# Reading a nanobody interface, one mutation at a time

The starting design is a nanobody with all three binding loops (CDRs) set against its target, an ArnR1-like winged helix-turn-helix domain-containing protein from Nitrosopumilales.

Target sequence: MKFVGSFMAKAQYRSKMAQMHEILAIISYEGQYGTNVSNIAHKANLSHHTVIESCKQLVESGLVEQHVDKRNRIFQMTDKGRMFFKEMDRFQNLVCSLNLKY

Starting nanobody: QVQLVESGGGLVQAGGSLRLSCTASGYIAGIVIMAWYRQAPGKERELVAAINAVGSTEYADSVKGRFTISRDNTKNTVSLQMDSLKPEDTAVYYCNAIRKFLYRGTIENFWGQGTQVTVSS

In silico complex, binder last:
Amino acid sequence: MKFVGSFMAKAQYRSKMAQMHEILAIISYEGQYGTNVSNIAHKANLSHHTVIESCKQLVESGLVEQHVDKRNRIFQMTDKGRMFFKEMDRFQNLVCSLNLKY
Amino acid sequence: QVQLVESGGGLVQAGGSLRLSCTASGYIAGIVIMAWYRQAPGKERELVAAINAVGSTEYADSVKGRFTISRDNTKNTVSLQMDSLKPEDTAVYYCNAIRKFLYRGTIENFWGQGTQVTVSS
């Protein structure tokens, strides 16, 4: 049996940690340009409400900062956020590889 | 969004060794599996070796004991050490990476352009 083949099977973990991982991955990838709620919601397949609440939490925690650029609210990763995301991505990849359910 | 660049291919005599390397760049979040596939002329692409984020490995029966896959997550690099090479190992070797985000369960495959390995008698 090839674990690569079984890895392609449907497996979702609807956890707050997994959701945050996806949101932070999007923000991290946008780099110096930052991103907005609409782009995050689209790429993560989440409601605007969910993204707004998550971004508020991330800003309050110091992981993300917000700026107003013209009429757009832009979110960018802080240095603390980049450090946190490295560990989160590593952990989520381990969880996926171990097929842990929680 | 993910670029995979292979290196280390070439021509070698039977019994010899080669080490392939592949580095991932770009949007690399969520890459859980990295692997090597190969394709010889007139044949289908086949899995050679795979490694996941915890270091668990899988090998094709034809390469067990001769090939070793390893992964450096710090450098986003996967390597394939190929020892005791045989003419039947001649193929284009492709790096593969698989991304999976747990919340959505989405799976994406990325492929390198391949590197030629030729083993002469």

Numbering is sequential along each chain, with no antibody scheme. CDR1 and CDR2 lie against the target's N-terminal loop and the helix around its Ser97, while CDR3 reaches across to its Tyr13 and Glu22. All structures and effects on binding here are computed, and none has been tested experimentally.

Each trial is compared with the parent sequence, the best design so far.

## Threonine in place of Asn52

Problem: Can this CDR2 position take a branched side chain?

Solution: The mutation underperforms in silico. Asn52 rests on the target's Phe3 and Ser97, but threonine reaches only Phe3, suggesting that the serine contact matters.

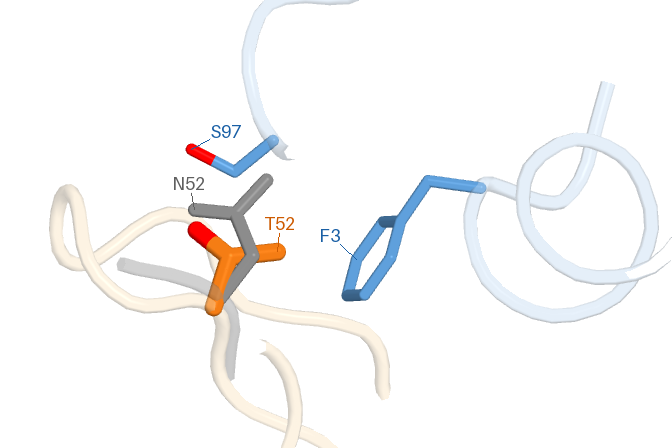
Threonine (orange) in place of Asn52 (gray), with target Phe3 and Ser97 (blue). In every panel, a dashed line is a polar contact in that particular model; the text follows the consensus of the predictions, so the two can differ.

## Lysine in place of Leu102

Problem: What does a positive charge do here in CDR3?

Solution: Lysine underperforms badly in silico, with no reliable binding pose. Leucine makes a backbone-to-backbone hydrogen bond with target Tyr13 and packs against Val95 and Cys96, a greasy patch that probably suits charge poorly.

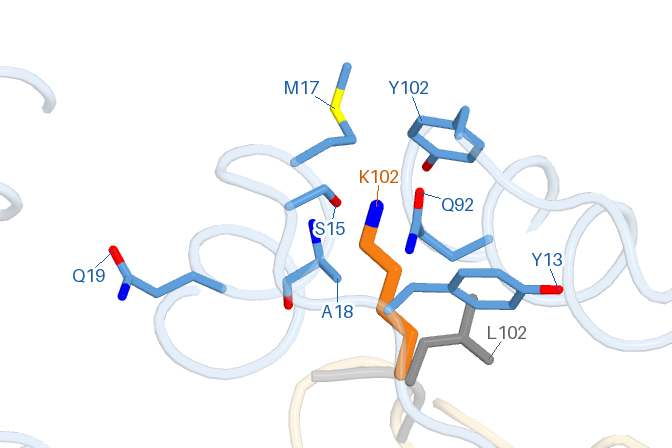
Lysine in place of Leu102, overlaid on the parent's pose near target Tyr13, Ala18 and Gln92.

## Phenylalanine in place of Gly30

Problem: How does CDR1 respond to an added ring?

Solution: In silico, the variant underperforms by a wide margin and cannot be placed confidently. Glycine's backbone hydrogen-bonds to target Asp89, a close approach that may leave no room for a ring.

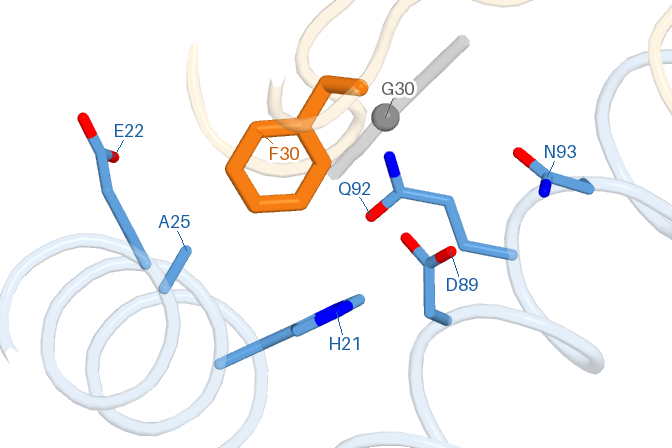
Phenylalanine in place of Gly30, near target His21, Asp89 and Asn93.

## Isoleucine in place of Leu102

Problem: Does it matter where this side chain branches?

Solution: The two perform about equally in silico, so leucine stays. Isoleucine keeps the backbone bond to target Tyr13 and the Cys96 contact, trading Val95 for Ala18. Hydrophobic character seems more important than exact shape.

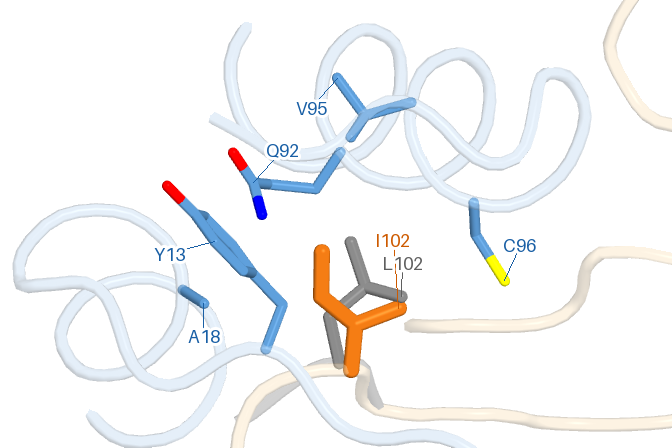
Isoleucine in place of Leu102, with target Tyr13, Ala18, Val95 and Cys96.

## Tyrosine in place of Val54

Problem: How does an aromatic fare at CDR2's tip?

Solution: Tyrosine heavily underperforms in silico. Valine nestles against target Leu94, Ser97 and Leu98, whereas tyrosine retains only Leu94. The backbone bond from binder Ala53 to Ser97 also disappears, as though the ring pries the loop away.

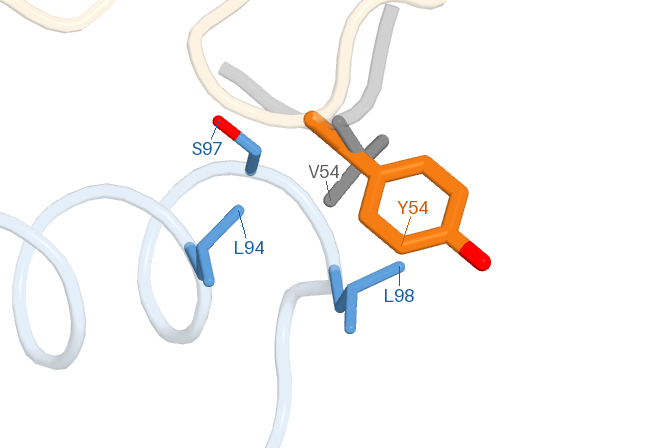
Tyrosine in place of Val54, with target Leu94, Ser97 and Leu98.

## Proline in place of Asn52

Problem: What happens if CDR2 is stiffened?

Solution: The result is a severe underperformance in silico. Proline keeps target Phe3 but loses Ser97. Binder Ala53 gives up its bond to that serine, and Val54 leaves target Ser97 and Leu98. The constrained backbone probably reshapes the turn.

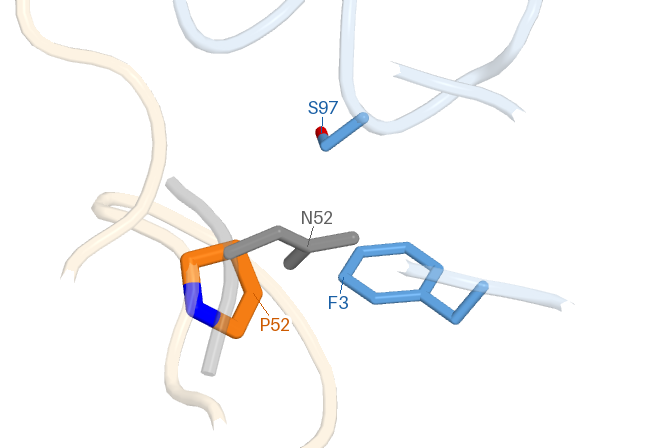
Proline in place of Asn52, with target Phe3 and Ser97.

## Glutamate in place of Val32

Problem: Does an acid suit this CDR1 position?

Solution: Glutamate greatly underperforms in silico, leaving the pose uncertain. Valine sits among target Phe7, Asn93, Cys96 and Ser97, where a carboxylate would likely shed water without finding a positive partner.

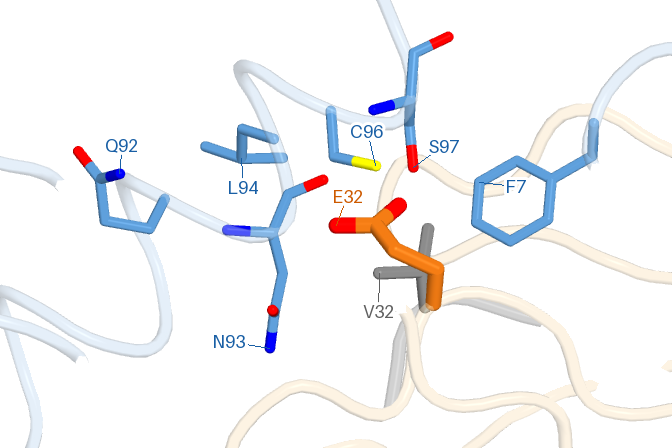
Glutamate in place of Val32, overlaid on the parent's pose near target Phe7, Asn93, Cys96 and Ser97.

## Lysine in place of Phe101

Problem: How does lysine fare beside the target's Glu22?

Solution: It underperforms in silico. The CDR3 phenylalanine covers target His21, Glu22 and Ala25, while lysine merely grazes Glu22. Opposite charge apparently cannot replace the ring's broad packing.

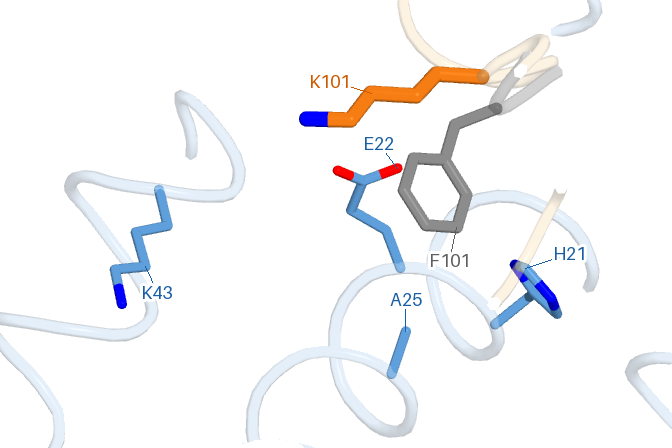
Lysine in place of Phe101, with target His21, Glu22 and Ala25.

## Alanine in place of Gly30

Problem: What does a single methyl group do here?

Solution: Alanine outperforms glycine in silico and joins the parent sequence. The backbone bond to target Asp89 persists, while binder Arg104 loses its bond to target Lys43. The contacts do not explain the gain; alanine may steady CDR1 without phenylalanine's bulk.

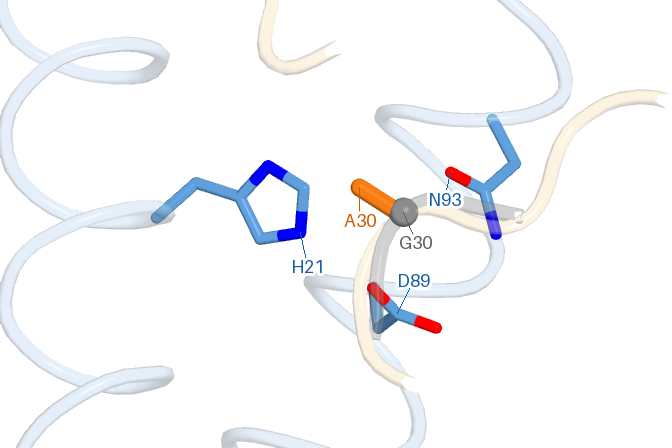
Alanine in place of Gly30, with target His21, Asp89 and Asn93.

## Leucine in place of Ile31

Problem: Are these isomers interchangeable in CDR1?

Solution: Leucine underperforms sharply in silico, yielding no trustworthy pose. Ile31 only brushes target Asn93, so contacts offer little explanation. It may support the loop from within.

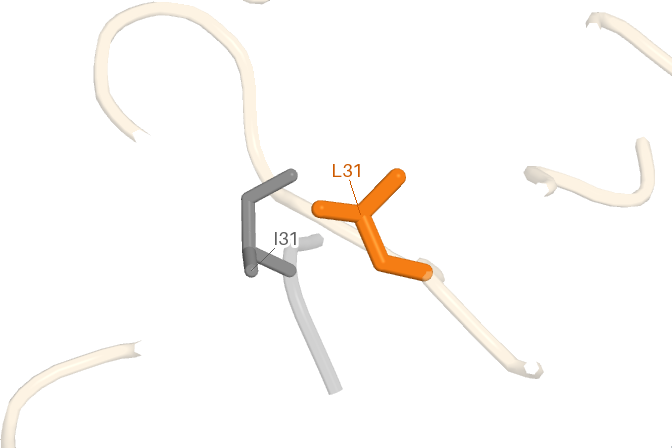
Leucine in place of Ile31, with no target residue close enough to draw.

## Glutamate in place of Gly26

Problem: Can the start of CDR1 carry a charge?

Solution: This variant underperforms in silico. Glycine skims target Tyr29, and glutamate finds no lasting partner. Binder Tyr27 leaves target Ala25 and Tyr29 and hydrogen-bonds to Asp89, hinting at a rearranged loop.

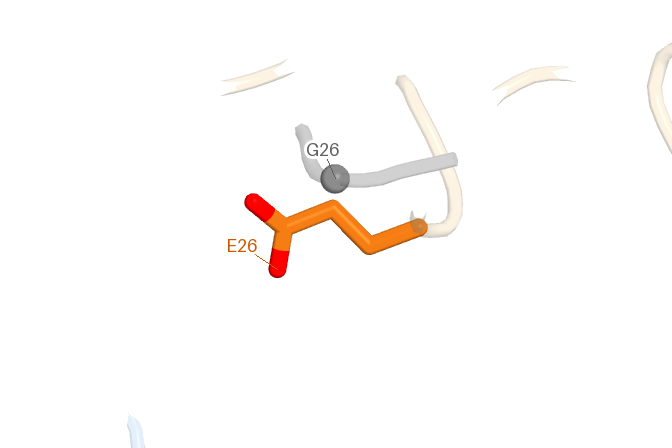
Glutamate in place of Gly26, with the parent overlaid on the new pose and no target residue close enough to draw.

## Tyrosine in place of Arg104

Problem: Can a polar aromatic stand in for this CDR3 arginine?

Solution: In silico, tyrosine underperforms dramatically. Arginine's salt bridge to target Glu22 gives way to packing on Arg14 and Asn45 and a hydrogen bond to Asn45. Binder Leu102 and Tyr103 also lose their bonds to target Tyr13 and Gln19, respectively, so the charge may anchor the whole loop.

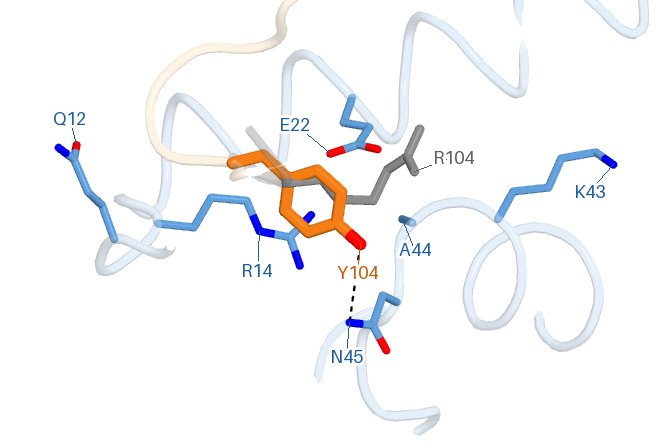
Tyrosine in place of Arg104, with target Arg14, Glu22 and Asn45.

## Phenylalanine in place of Tyr27

Problem: Does this CDR1 hydroxyl matter?

Solution: The variant roughly ties in silico, and tyrosine is retained. Both rings lie against target Ala25 and Tyr29, with phenylalanine adding Ile26. The ring appears to do the work.

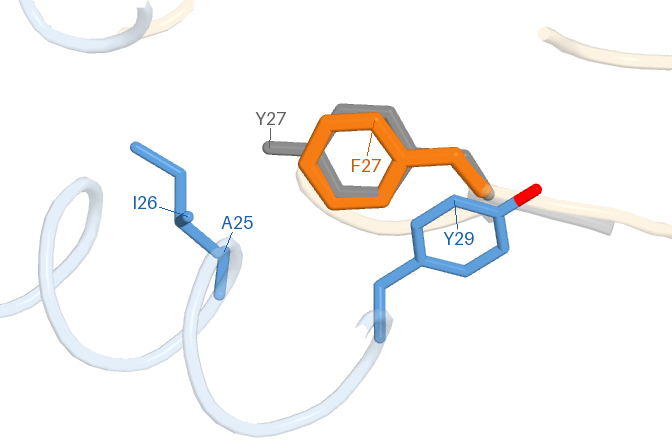
Phenylalanine in place of Tyr27, with target Ala25, Ile26 and Tyr29.

## Glycine in place of Ala50

Problem: What follows from removing a methyl at CDR2's base?

Solution: Glycine outperforms in silico and is carried forward. Alanine presses on target Phe3, which glycine hardly touches. Framework Leu47 now meets Phe3 and binder Ile33 gains target Met8, while binder Val32 and Lys100 release Phe7. The extra room may let the target's N-terminal loop settle differently.

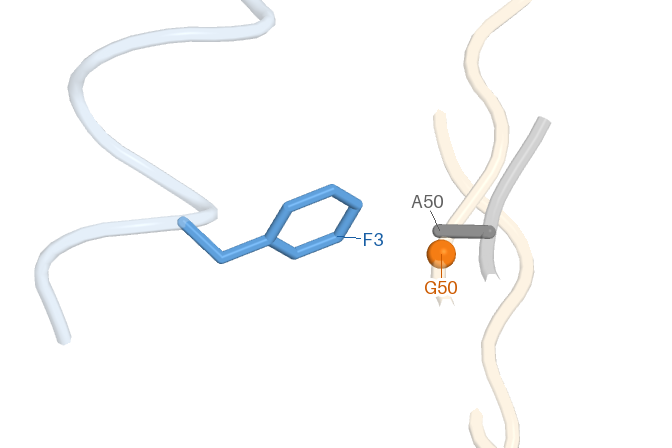
Glycine in place of Ala50, with target Phe3.

## Leucine in place of Gly26

Problem: How does a hydrophobic side chain fare near target Tyr29?

Solution: Leucine falls far short, underperforming in silico without a dependable pose. Glycine makes little contact, and glutamate also did worse, so the loop may need glycine's backbone freedom.

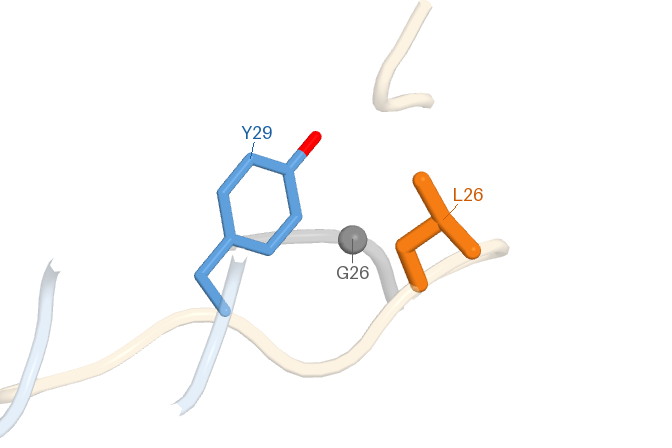
Leucine in place of Gly26, overlaid on the parent's pose beside target Tyr29.

## Phenylalanine in place of Ile107

Problem: What does more bulk do late in CDR3?

Solution: The mutation underperforms in silico. The ring keeps isoleucine's contact with target Met8 and adds Phe7, but binder Ile33 loses Met8 and Leu47 loses Phe3. It seems to undo the arrangement that came with Gly50.

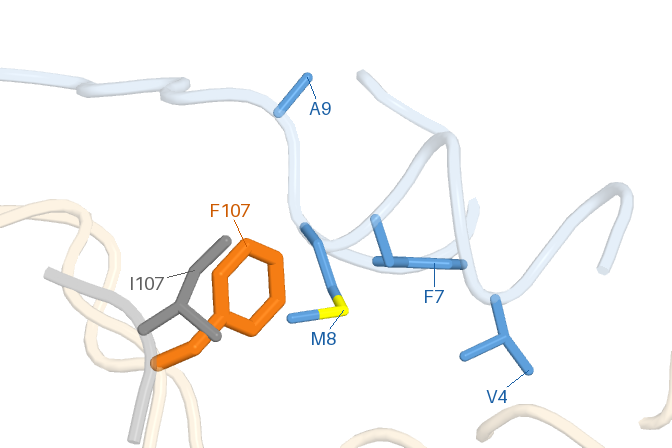
Phenylalanine in place of Ile107, with target Phe7 and Met8.

## Threonine in place of Phe101

Problem: Can a small polar residue replace this ring?

Solution: Threonine underperforms the parent sequence in silico. It still touches target His21 and Glu22, and hydrogen-bonds to the latter, but misses Ala25. Binder Arg104 loses its Glu22 salt bridge and Tyr103 its Gln19 bond. As with lysine, losing the ring appears costly.

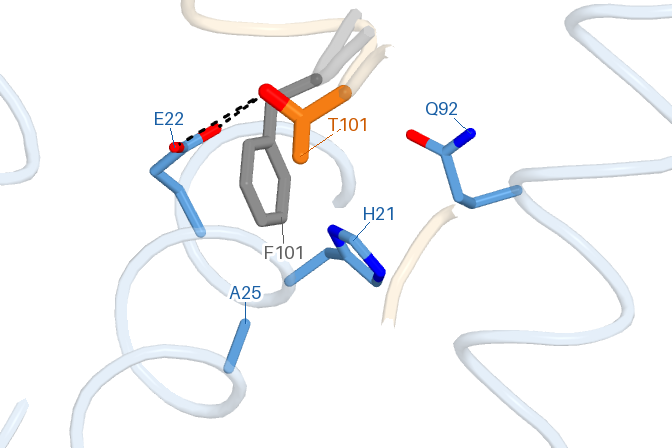
Threonine in place of Phe101, with target His21, Glu22 and Ala25.

## Tyrosine in place of Ala35

Problem: Can a ring at CDR1's end engage target Phe3?

Solution: Tyrosine underperforms drastically in silico. Alanine lightly touches Phe3, but tyrosine holds no consistent target contact. The pose moves and binder Ile33 loses target Phe3 and Phe7, which suggests crowding.

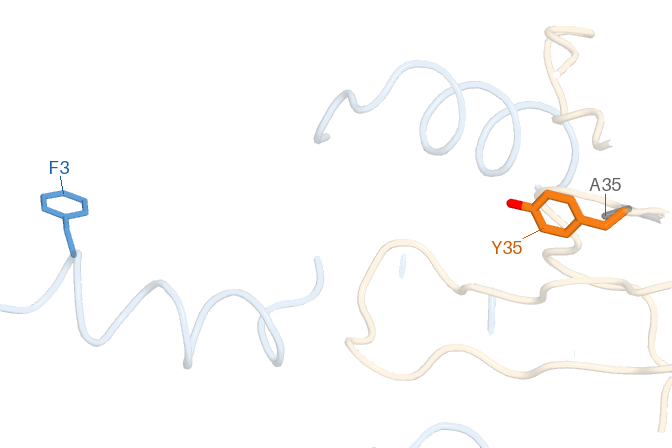
Tyrosine in place of Ala35, with target Phe3.

## Glutamine in place of Gly105

Problem: What does a polar side chain do at this CDR3 position?

Solution: Glutamine outperforms in silico and is kept. It packs against target Gln12, which glycine only grazes. Binder Leu102 gains target Gln92 and Arg104 bonds to the Lys43 backbone, though Lys100 loses bonds to the target backbone at Ala9 and Lys10. The added packing plausibly outweighs those losses.

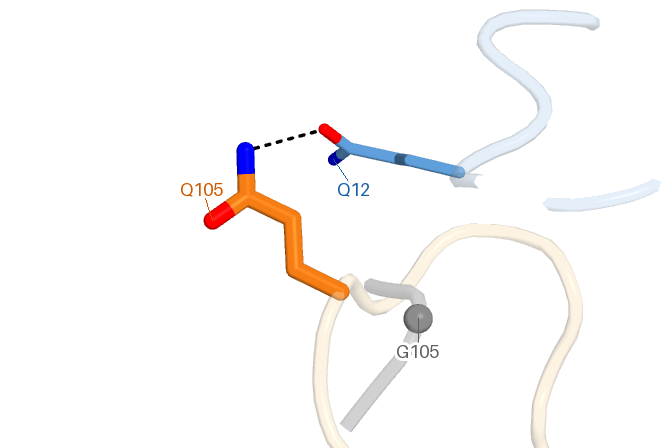
Glutamine in place of Gly105, with target Gln12.

## The resulting design

The best design combines Ala30, Gly50 and Gln105. It far outperforms the start in silico, with a confidently predicted interface.

Final sequence: QVQLVESGGGLVQAGGSLRLSCTASGYIAAIVIMAWYRQAPGKERELVAGINAVGSTEYADSVKGRFTISRDNTKNTVSLQMDSLKPEDTAVYYCNAIRKFLYRQTIENFWGQGTQVTVSS

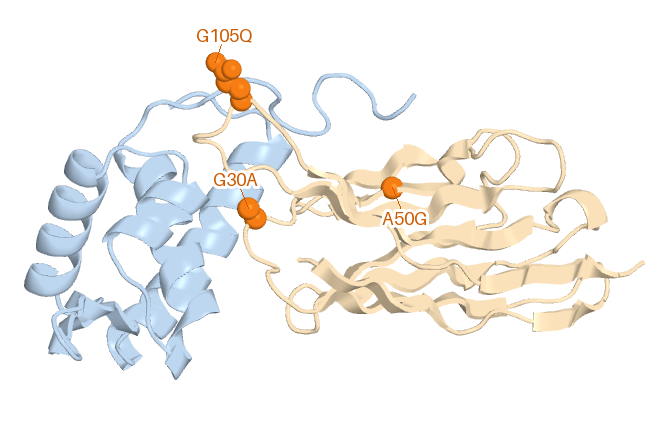
The final complex, with the target pale blue, the binder pale orange and the changed side chains as orange spheres.

## What this target wants from a binder

In CDR3, the predictions favor a ring at 101 over target His21, Glu22 and Ala25, leucine or isoleucine at 102 beside Cys96, and arginine at 104 paired with Glu22. Tyr103 bonds to target Gln19, and glutamine at 105 adds packing on Gln12.

In CDR1 and CDR2, they favor an aromatic at 27, alanine at 30 near target Asp89, and compact valines at 32 and 54 against the Ser97 helix. Asn52 and the Ala53 backbone also hold that serine.

The target's Phe3, Phe7 and Met8 appear to need room, which favors glycine at binder position 50 and argues against rings at 35 and 107. The predictions also discourage charge at 32 or 102, rings at 30 or 54, threonine or proline at 52, and replacing Gly26 or Ile31, even though those two hardly meet the target.